The starting design was a 66-residue minibinder of four helices, set against a heme NO-binding domain-containing protein from Burkholderiales.

Target sequence: MYGLVNRAIEQLVIASKGDIAWERVCLHAGISSDGFIAMCPYDDDITYRLVEAVSVELSITQTQVLEAFGEYWVLYTADEGYGELLDAGGNDLREFLGNLNLMHGRVEGIFTQMKLPRFRVEDIRPGEFLLHYDSERPTLAPMVIGLVRGLAKRFRQTVHVERLLSAGDIAPGHAVFMVIEKSHAQTEEQ

Starting binder: SEVERLRRFARKAVEFARMWFYLFEDPEDELLERYFESLEEKAENPSGWAEVFESLSDRLRRYLDR

Predicted starting complex, target first:
């Protein structure tokens, strides 16, 4: 993963429990606390060791760490100067997810041997859709819940998102999330 | 200038796409990396901006129709 992913985890920990907590996470994960270069690739194992170490530091499950990270990722990318691009990706959560899926589909169309993650939206009824996530990194499925929550916050929407149990023996790495959009009256609490 | 503002925005658009792709994919994928390198080159010139923005969404392409 790019070092920006690991930097976002670092900032999540520092925001939650401070610099000393981050030093403990690094010690547990067996990595240097010297930091990460944002646009430099790092072994995925580094990220997974960080997630495990953060789960210990914060006394939460690794699933909960991934959910928190996904939500924080949207906030972090906005604060790192990509807020205009988040806003340009759609007027609301559903549109953004559809455009993300189209973006991945365009690259697959160019490189037909490549299999990219898909974020297929299936409308059920007004304000309710299924999000189908197909990925070669199925352990990251909890992060998708966080991303949906973070995007909803960015678009000032109130949503309920939950993972539906799916038949894993048909398609490993396939996850389905039910997303229920609430009225806009819930967007601005104060 | 407007050209310099759009160039900076085109560069950021490629970085944004790369970040969101590599959140889910291996950054060592040579085909995907060459695709993004091509977009980075196109982001340096106004003639390439339509392709850069179309790679992200139709909403961004409309940004150039002004």
């Amino acid at each position: 993963m790019y070092g920006l992913v690991n930097r976002a985890i670092e900032q999540l920990v520092i925001a939650s429990k401070g610099d000393i907590a981050w030093e403990r996470v690094c010690l547990h994960a067996g990595i240097s606390s010297d930091g990460f270069i944002a646009m430099c690739p790092y072994d995925d194992d580094i990220t997974y060791r960080l997630v495990e170490a953060v789960s210990v530091e914060l006394s939460i499950t690794q699933t909960q760490v991934l959910e928190a990270f996904g939500e924080y990722w949207v906030l972090y990318t906005a604060d790192e100067g990509y807020g205009e691009l988040l806003d340009a990706g759609g007027n609301d959560l559903r549109e953004f997810l559809g455009n993300l899926n189209l973006m991945h589909g365009r690259v697959e169309g160019i490189f037909t041997q490549m299999k990219l993650p898909r974020f297929r939206v299936e409308d059920i009824r007004p304000g309710e859709f299924l999000l189908h996530y197909d990925s070669e990194r199925p352990t990251l499925a909890p992060m998708v819940i966080g991303l949906v929550r973070g995007l909803a916050k960015r678009f000032r929407q109130t949503v309920h998102v939950e993972r539906l149990l799916s038949a894993g023996d048909i398609a490993p790495g396939h996850a389905v999330f039910m997303v229920i959009e609430k009225s806009h009256a819930q967007t601005e609490e104060q | 200038s407007e050209v310099e503002r759009l160039r900076r925005f085109a560069r950021k658009a490629v970085e944004f796409a790369r970040m969101w792709f590599y959140l889910f994919e291996d950054p060592e994928d040579e085909l995907l990396e060459r695709y993004f390198e091509s977009l980075e080159e196109k982001a340096e010139n106004p003639s390439g901006w339509a392709e850069v923005f179309e790679s992200l969404s139709d909403r961004l392409r409309r940004y150039l129709d002004r």

Helix 1 made most of the interface, laying binder F16, M19, W20, F21, L23 and F24 against a largely hydrophobic surface that included target W73, Y82, F96, M103 and L147. Helix 2 covered target V107, F111 and M114, while the end of helix 3 and the start of helix 4 ran from target R106 to A88.

Nothing was tested at the bench, so every structure and every effect on binding here is a computed prediction. Each variant was built on, and compared with, the best design so far, called the reference. All substitutions are in the binder.

## Variant 1: F16I/M19P/R59L

In helix 1, F16 had packed against target Y82, L85, L86 and F96, and M19 against L4, W73, T77 and Y82. R59, in helix 4, had formed a salt bridge with target E95. The combination was predicted to be strongly affinity-reducing. No reliable pose emerged. A proline inside the main binding helix, unable to donate a backbone hydrogen bond, was a plausible but unproven cause.

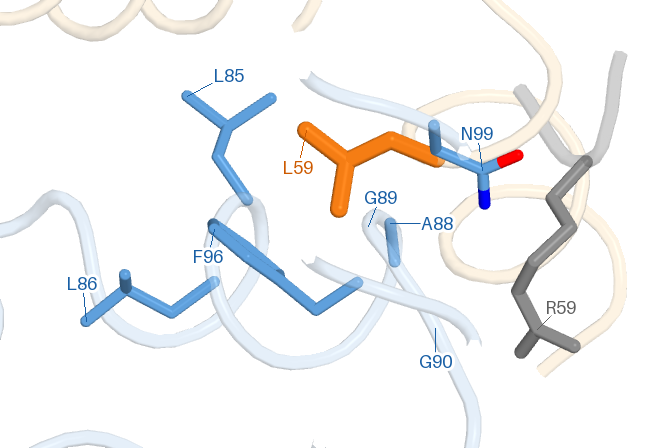
R59L, laid onto the earlier pose near target A88, G89 and N99, with the old side chain gray, the new one orange and target residues blue. Only one of the repeated predictions is pictured each time, with dashes for its possible hydrogen bonds; the text counts only contacts that most of the models share.

## Variant 2: E25N/Y35F/S55T

Loop residue E25 had rested on target L116 and P117, Y35 in helix 2 on V107 and F111, and S55 had grazed M103 and R106. Once these substitutions were introduced, the modelled interaction persisted essentially unaltered, and the reference was kept. N25 retained a backbone hydrogen bond to target R137, and F35 added I110 to its neighbours, suggesting that the tyrosine hydroxyl was dispensable.

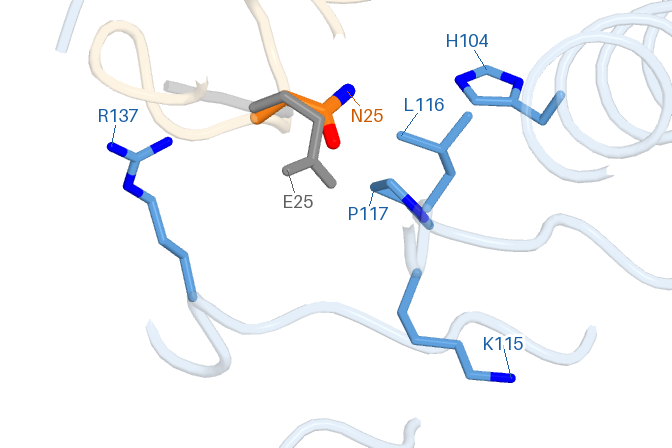
E25N beside target L116, P117 and R137.

## Variant 3: M19R/L31E/Y35F

M19 had lain against target W73 and T77, L31 in helix 2 against F111, Q113 and M114, and Y35 against V107 and F111. Compared with the reference, the variant gave looser predicted binding. R19 found a salt bridge with target E80 but left W73 and T77, and E31 kept only F111. With F35 already tolerated, the likely cost was putting charges on hydrophobic surfaces.

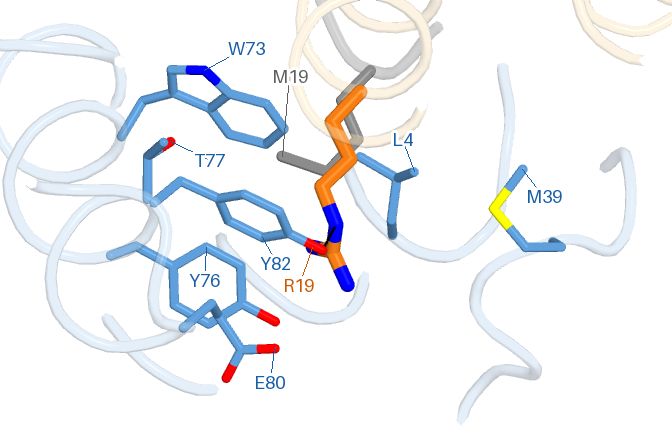
M19R among target W73, T77, E80 and Y82.

## Variant 4: K12G/D26S/P27I

K12, in helix 1, had brushed target Y82 and L85. In the following loop, D26 had just reached target R137, and P27 had packed on M1, Y2 and P41. These changes weakened the computed affinity. The variant could not be placed with confidence, so contacts offered no explanation, although glycine may have destabilized the helix.

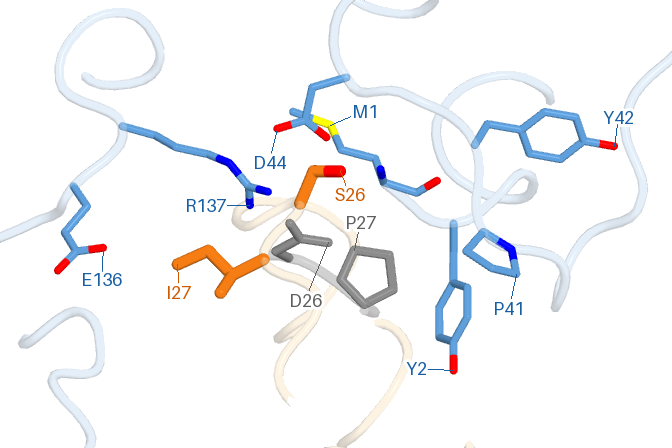
P27I and D26S, laid onto the earlier pose near target M1, Y2, P41 and R137.

## Variant 5: L23I/F24G/L32D

At the end of helix 1, L23 had contacted target F69, W73, M143 and L147, and F24 had nestled among P117, F119, Y133, M143 and L147. L32 had touched target M114. With the substitutions in place, predicted binding was weaker than for the reference. I23 remained well packed and D32 still met M114, but G24 offered only a backbone hydrogen bond to target Y2. Vacating the ring's hydrophobic pocket probably mattered most.

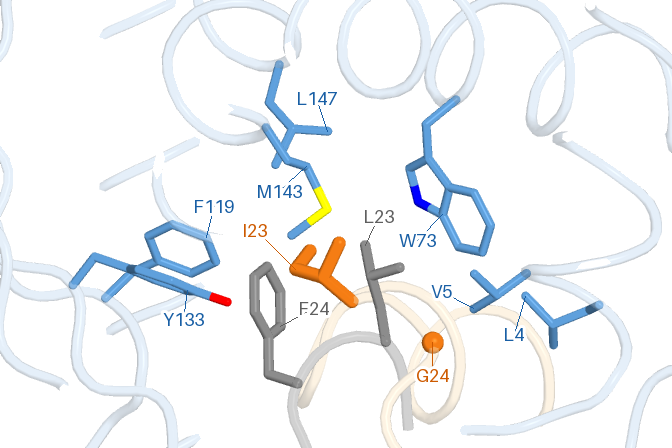
L23I and F24G near target W73, F119, Y133, M143 and L147.

## Variant 6: F21V/E30P/R59S

F21, in helix 1, had spanned target M103, H104, V107 and L116, and R59 had bonded to A88, N91 and E95. E30 had no steady partner. The model marked this set as affinity-reducing. V21 fell short of target V107 and L116, while S59 moved to G89 and N99. Lost packing could account for the result, as could a proline in helix 2.

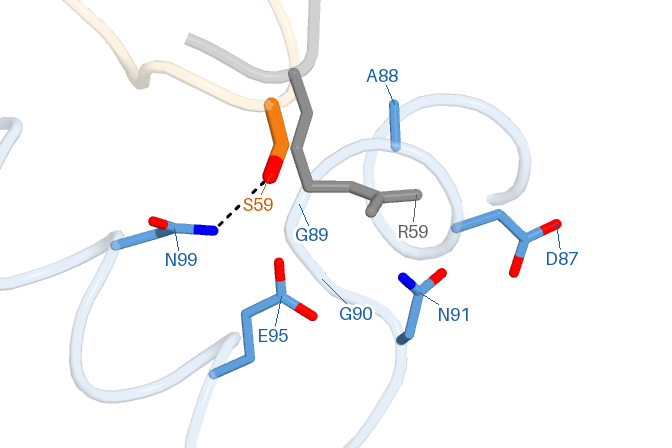
R59S near target G89, N91, E95 and N99.

## Variant 7: E28G/D29S

Loop residue E28 had made no lasting contact, and D29, opening helix 2, had only skimmed target M114. After both were replaced, the predicted interaction held about steady, and the reference stood. Neither new residue gained a partner, as might be expected at the rim of the interface.

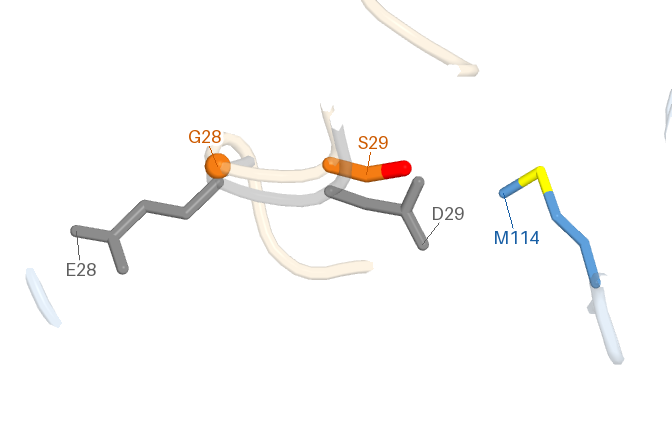
D29S and E28G with target M114.

## Variant 8: D29S/Y35W

D29 had lain at the edge of target M114, and Y35 on V107 and F111. Against the reference, the pair produced equivalent computed binding and was not kept. W35 covered the same target residues as the tyrosine, so this patch seemed to accept a larger ring without rewarding it.

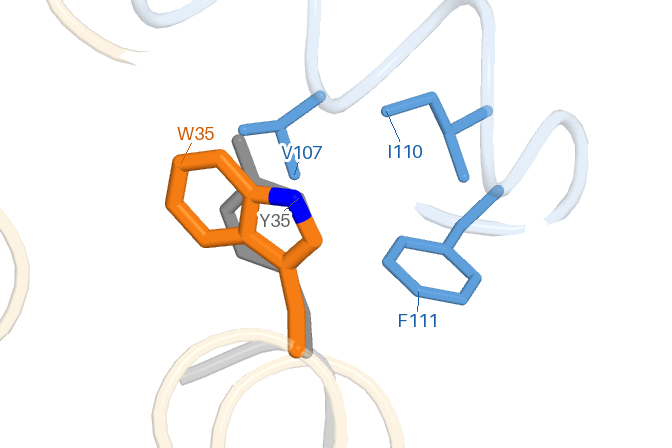
Y35W against target V107, I110 and F111.

## Variant 9: E15L/S57T

E15, in helix 1, had packed against and hydrogen-bonded to target Y82, and S57, in the loop before helix 4, had rested on N99. The substitutions lowered the expected affinity. L15 scarcely reached target Y82, and T57 only brushed A88, G89 and N99. The missing hydrogen bond, which leucine cannot make, was a reasonable suspect.

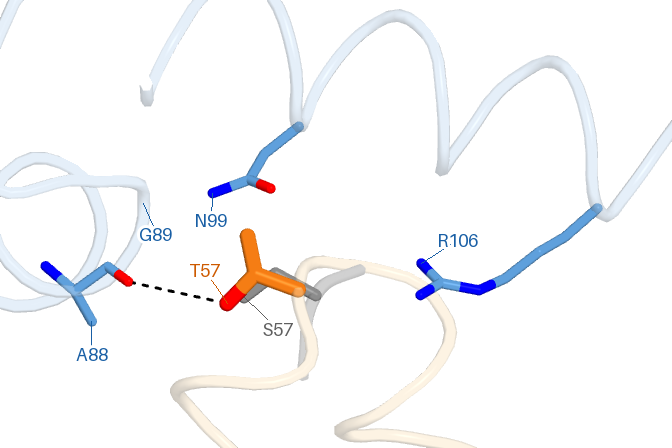
S57T near target A88, G89 and N99.

## Variant 10: D29S/S57F/L60F

D29 had grazed target M114, S57 had touched only N99, and L60, in helix 4, only A88. With these substitutions, predicted binding was much stronger, and the variant became the reference. F57 packed among target G89, F96, N99, L100 and M103, and F60 extended to L85. Since D29S had appeared in neutral variants, the gain probably came from the new rings covering hydrophobic surface, though their shares could not be separated. It came despite the loss of the salt bridge from binder D58 to target R106.

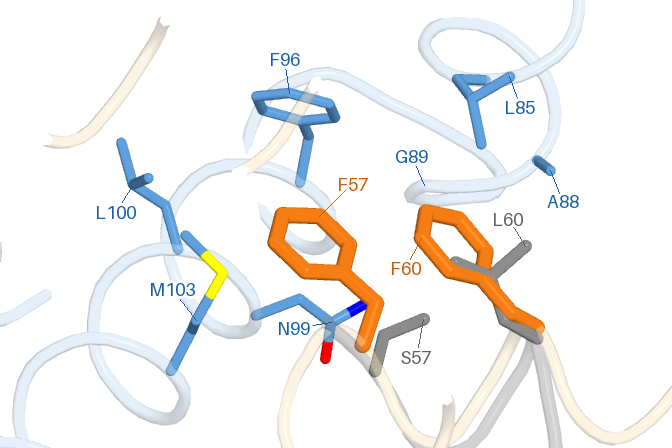
S57F and L60F against target L85, A88, F96, L100 and M103.

## Variant 11: E28G/E54D

E28 had lacked a steady contact, and E54, in helix 3, had made a backbone hydrogen bond with target R106. The pair was predicted to be affinity-neutral and was set aside. D54 preserved that bond, which presumably cared little about side-chain length, and G28 remained free.

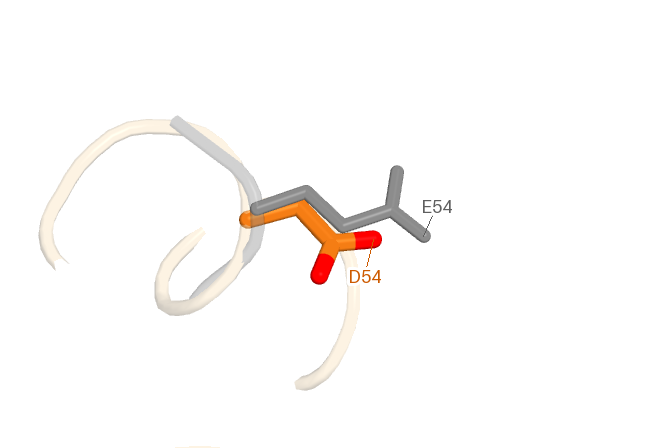
E54D, with no target residue near enough to draw.

## Variant 12: A13L/Y35W/S55E

A13, in helix 1, had lightly touched target L85, Y35 had packed on V107 and F111, and S55, in helix 3, had skirted M103 and R106. Once these were changed, the modelled interaction weakened sharply, and no dependable pose remained. W35 had been tolerated before, so I suspected crowding where leucine or glutamate replaced a small residue.

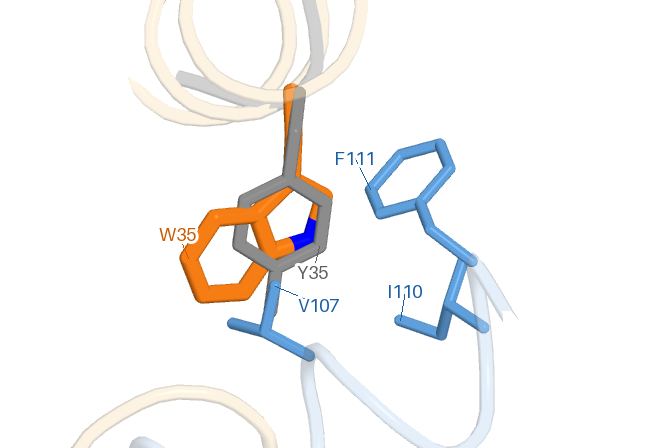
Y35W with target V107, I110 and F111.

## Variant 13: P27K/R59S

P27 had sat on target M1, Y2 and P41. R59 had hydrogen-bonded to target A88 and N91 and paired with E95. Relative to the reference, this variant produced tighter predicted binding and took its place. K27 formed a salt bridge with target E136, and S59 hydrogen-bonded to N99 and the backbone of A88 and G89, while binder R62 engaged N91 and E95. Either substitution could have helped, and the result suggested that R59S had not been the main trouble in variant 6.

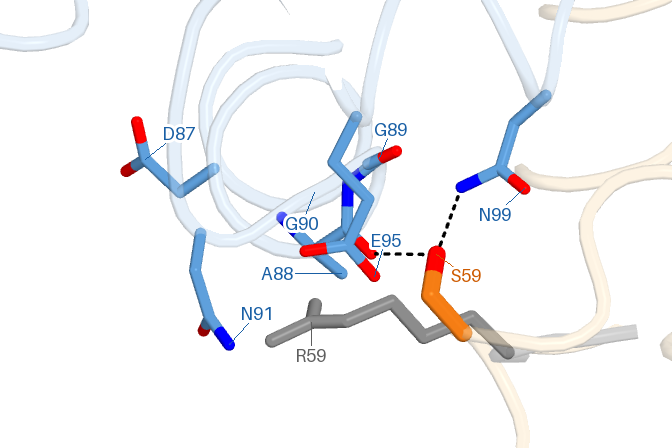
R59S beside target A88, G89 and N99.

## Variant 14: Y35W/E54D

Y35 had by now been packing on target V107, I110 and F111, and E54 had kept its backbone bond to R106. The substitutions left the computed affinity much as it was, so the reference stayed. W35 lost target I110 and D54 held the bond, again suggesting latitude at both positions.

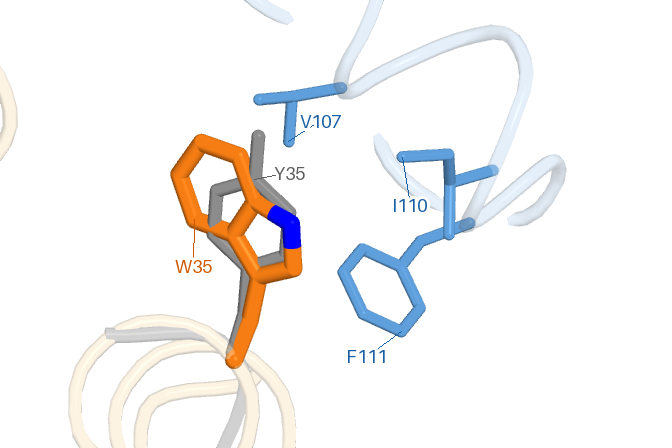
Y35W beside target V107, I110 and F111.

## Variant 15: E15Y/F16Y/R62E

E15 had hydrogen-bonded to target Y82, F16 had packed among T77, Y82, L85, L86 and F96, and R62, in helix 4, had bonded to N91 and E95. With these changes, predicted binding was far weaker than for the reference. Y15 reached target M39 but lost the hydrogen bond, Y16 lost T77 and F96, and E62 had no steady partner. A hydroxyl in a hydrophobic site and an acid near target E95 may both have contributed.

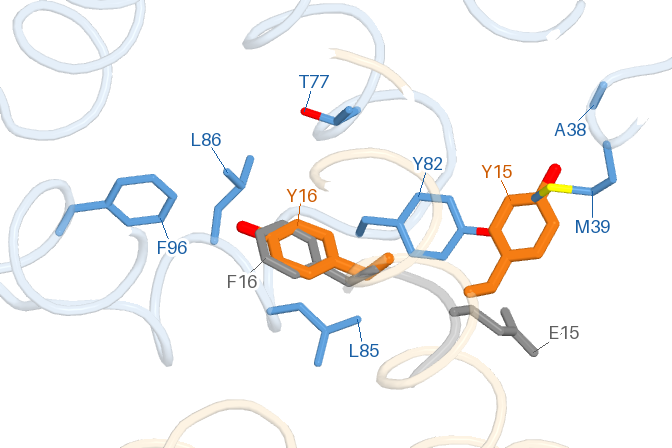
F16Y and E15Y near target M39, Y82, L85 and F96.

## Variant 16: F24D/F57M/Y63F

F24 had occupied the pocket at target P117, F119, M143 and L147, and F57 the site around F96, L100 and M103. Y63, in helix 4, had hydrogen-bonded to target E84. The prediction for this set was strongly affinity-reducing, with no trustworthy pose. Burying aspartate would be costly, in keeping with the earlier loss involving F24G, but another ring and a hydroxyl had also gone.

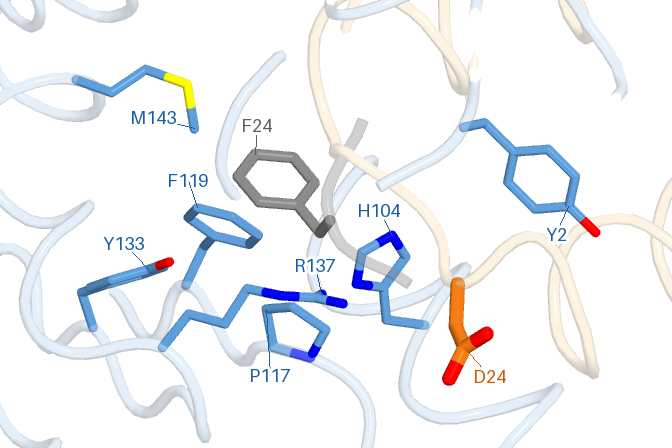
F24D, laid onto the earlier pose among target P117, F119, Y133 and M143.

## Variant 17: S29Q/F57E/F60Y

S29 had grazed target Y2, F57 had packed among G89, F96, N99, L100 and M103, and F60 on L85, A88 and G89. Once the substitutions were made, the predicted interaction weakened greatly. E57 retained only target N99, whereas Y60 still covered L85 and A88 and Q29 made no steady contact. Trading a well-packed ring for a charge was the likeliest cause.

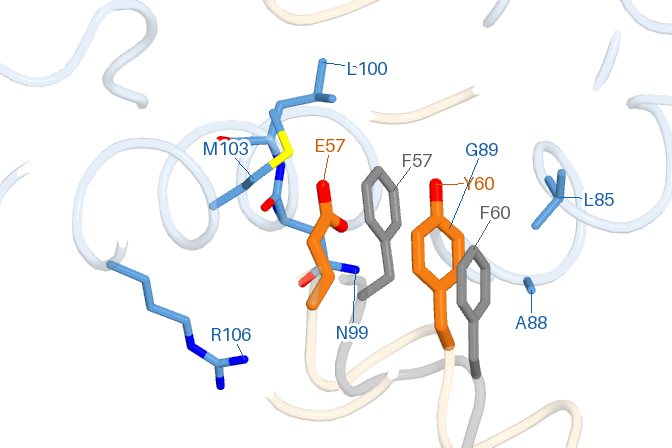
F57E and F60Y near target L85, A88, N99 and M103.

## Variant 18: D26P/F60L/R62E

D26 had been bonding to the backbone of target M1 and pairing with R137, F60 had covered L85, A88 and G89, and R62 had engaged N91 and E95. Compared with the reference, the variant gave looser modelled binding. P26 only brushed target R137, L60 lost G89, and E62 again found no partner. Binder K27 also lost its salt bridge to target E136, so the eroded polar rim was a likely explanation.

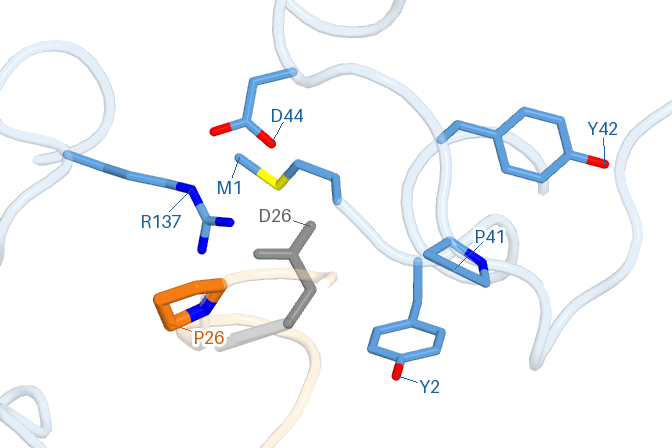
D26P near target M1, Y2, D44 and R137.

## The final design

The best design was variant 13, carrying P27K/D29S/S57F/R59S/L60F. It had a confidently modelled interface and was predicted to bind far better than the start.

Final binder: SEVERLRRFARKAVEFARMWFYLFEDKESELLERYFESLEEKAENPSGWAEVFESLFDSFRRYLDR

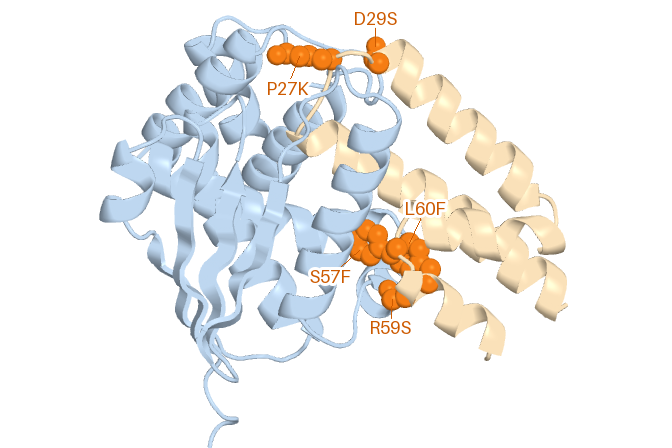
The final complex, with the target pale blue, the binder pale orange and side chains that differ from the start as orange spheres.

## What this target wants

The predictions favored a hydrophobic face on helix 1, built from binder F16, M19, W20, F21, L23 and F24, although W20 was never varied. The largest gain came with phenylalanines at binder 57 and 60, extending that face across target L85, A88, F96, L100 and M103. At binder 35, tyrosine, phenylalanine and tryptophan all appeared acceptable.

Around this core, the model favored matched polar partners: binder E15 with target Y82, D26 with R137, K27 with E136, S59 with N99 and the A88 and G89 backbone, and R62 with N91 and E95. Binder positions 28, 29 and 54 looked permissive.

Because substitutions always came in groups, the warnings remain inferences. The predictions argued against charges at binder 19, 24, 31 and 57, smaller side chains at 21 and 24, an acid at 62, added bulk at 13 or 55, and proline or glycine within the binding helices.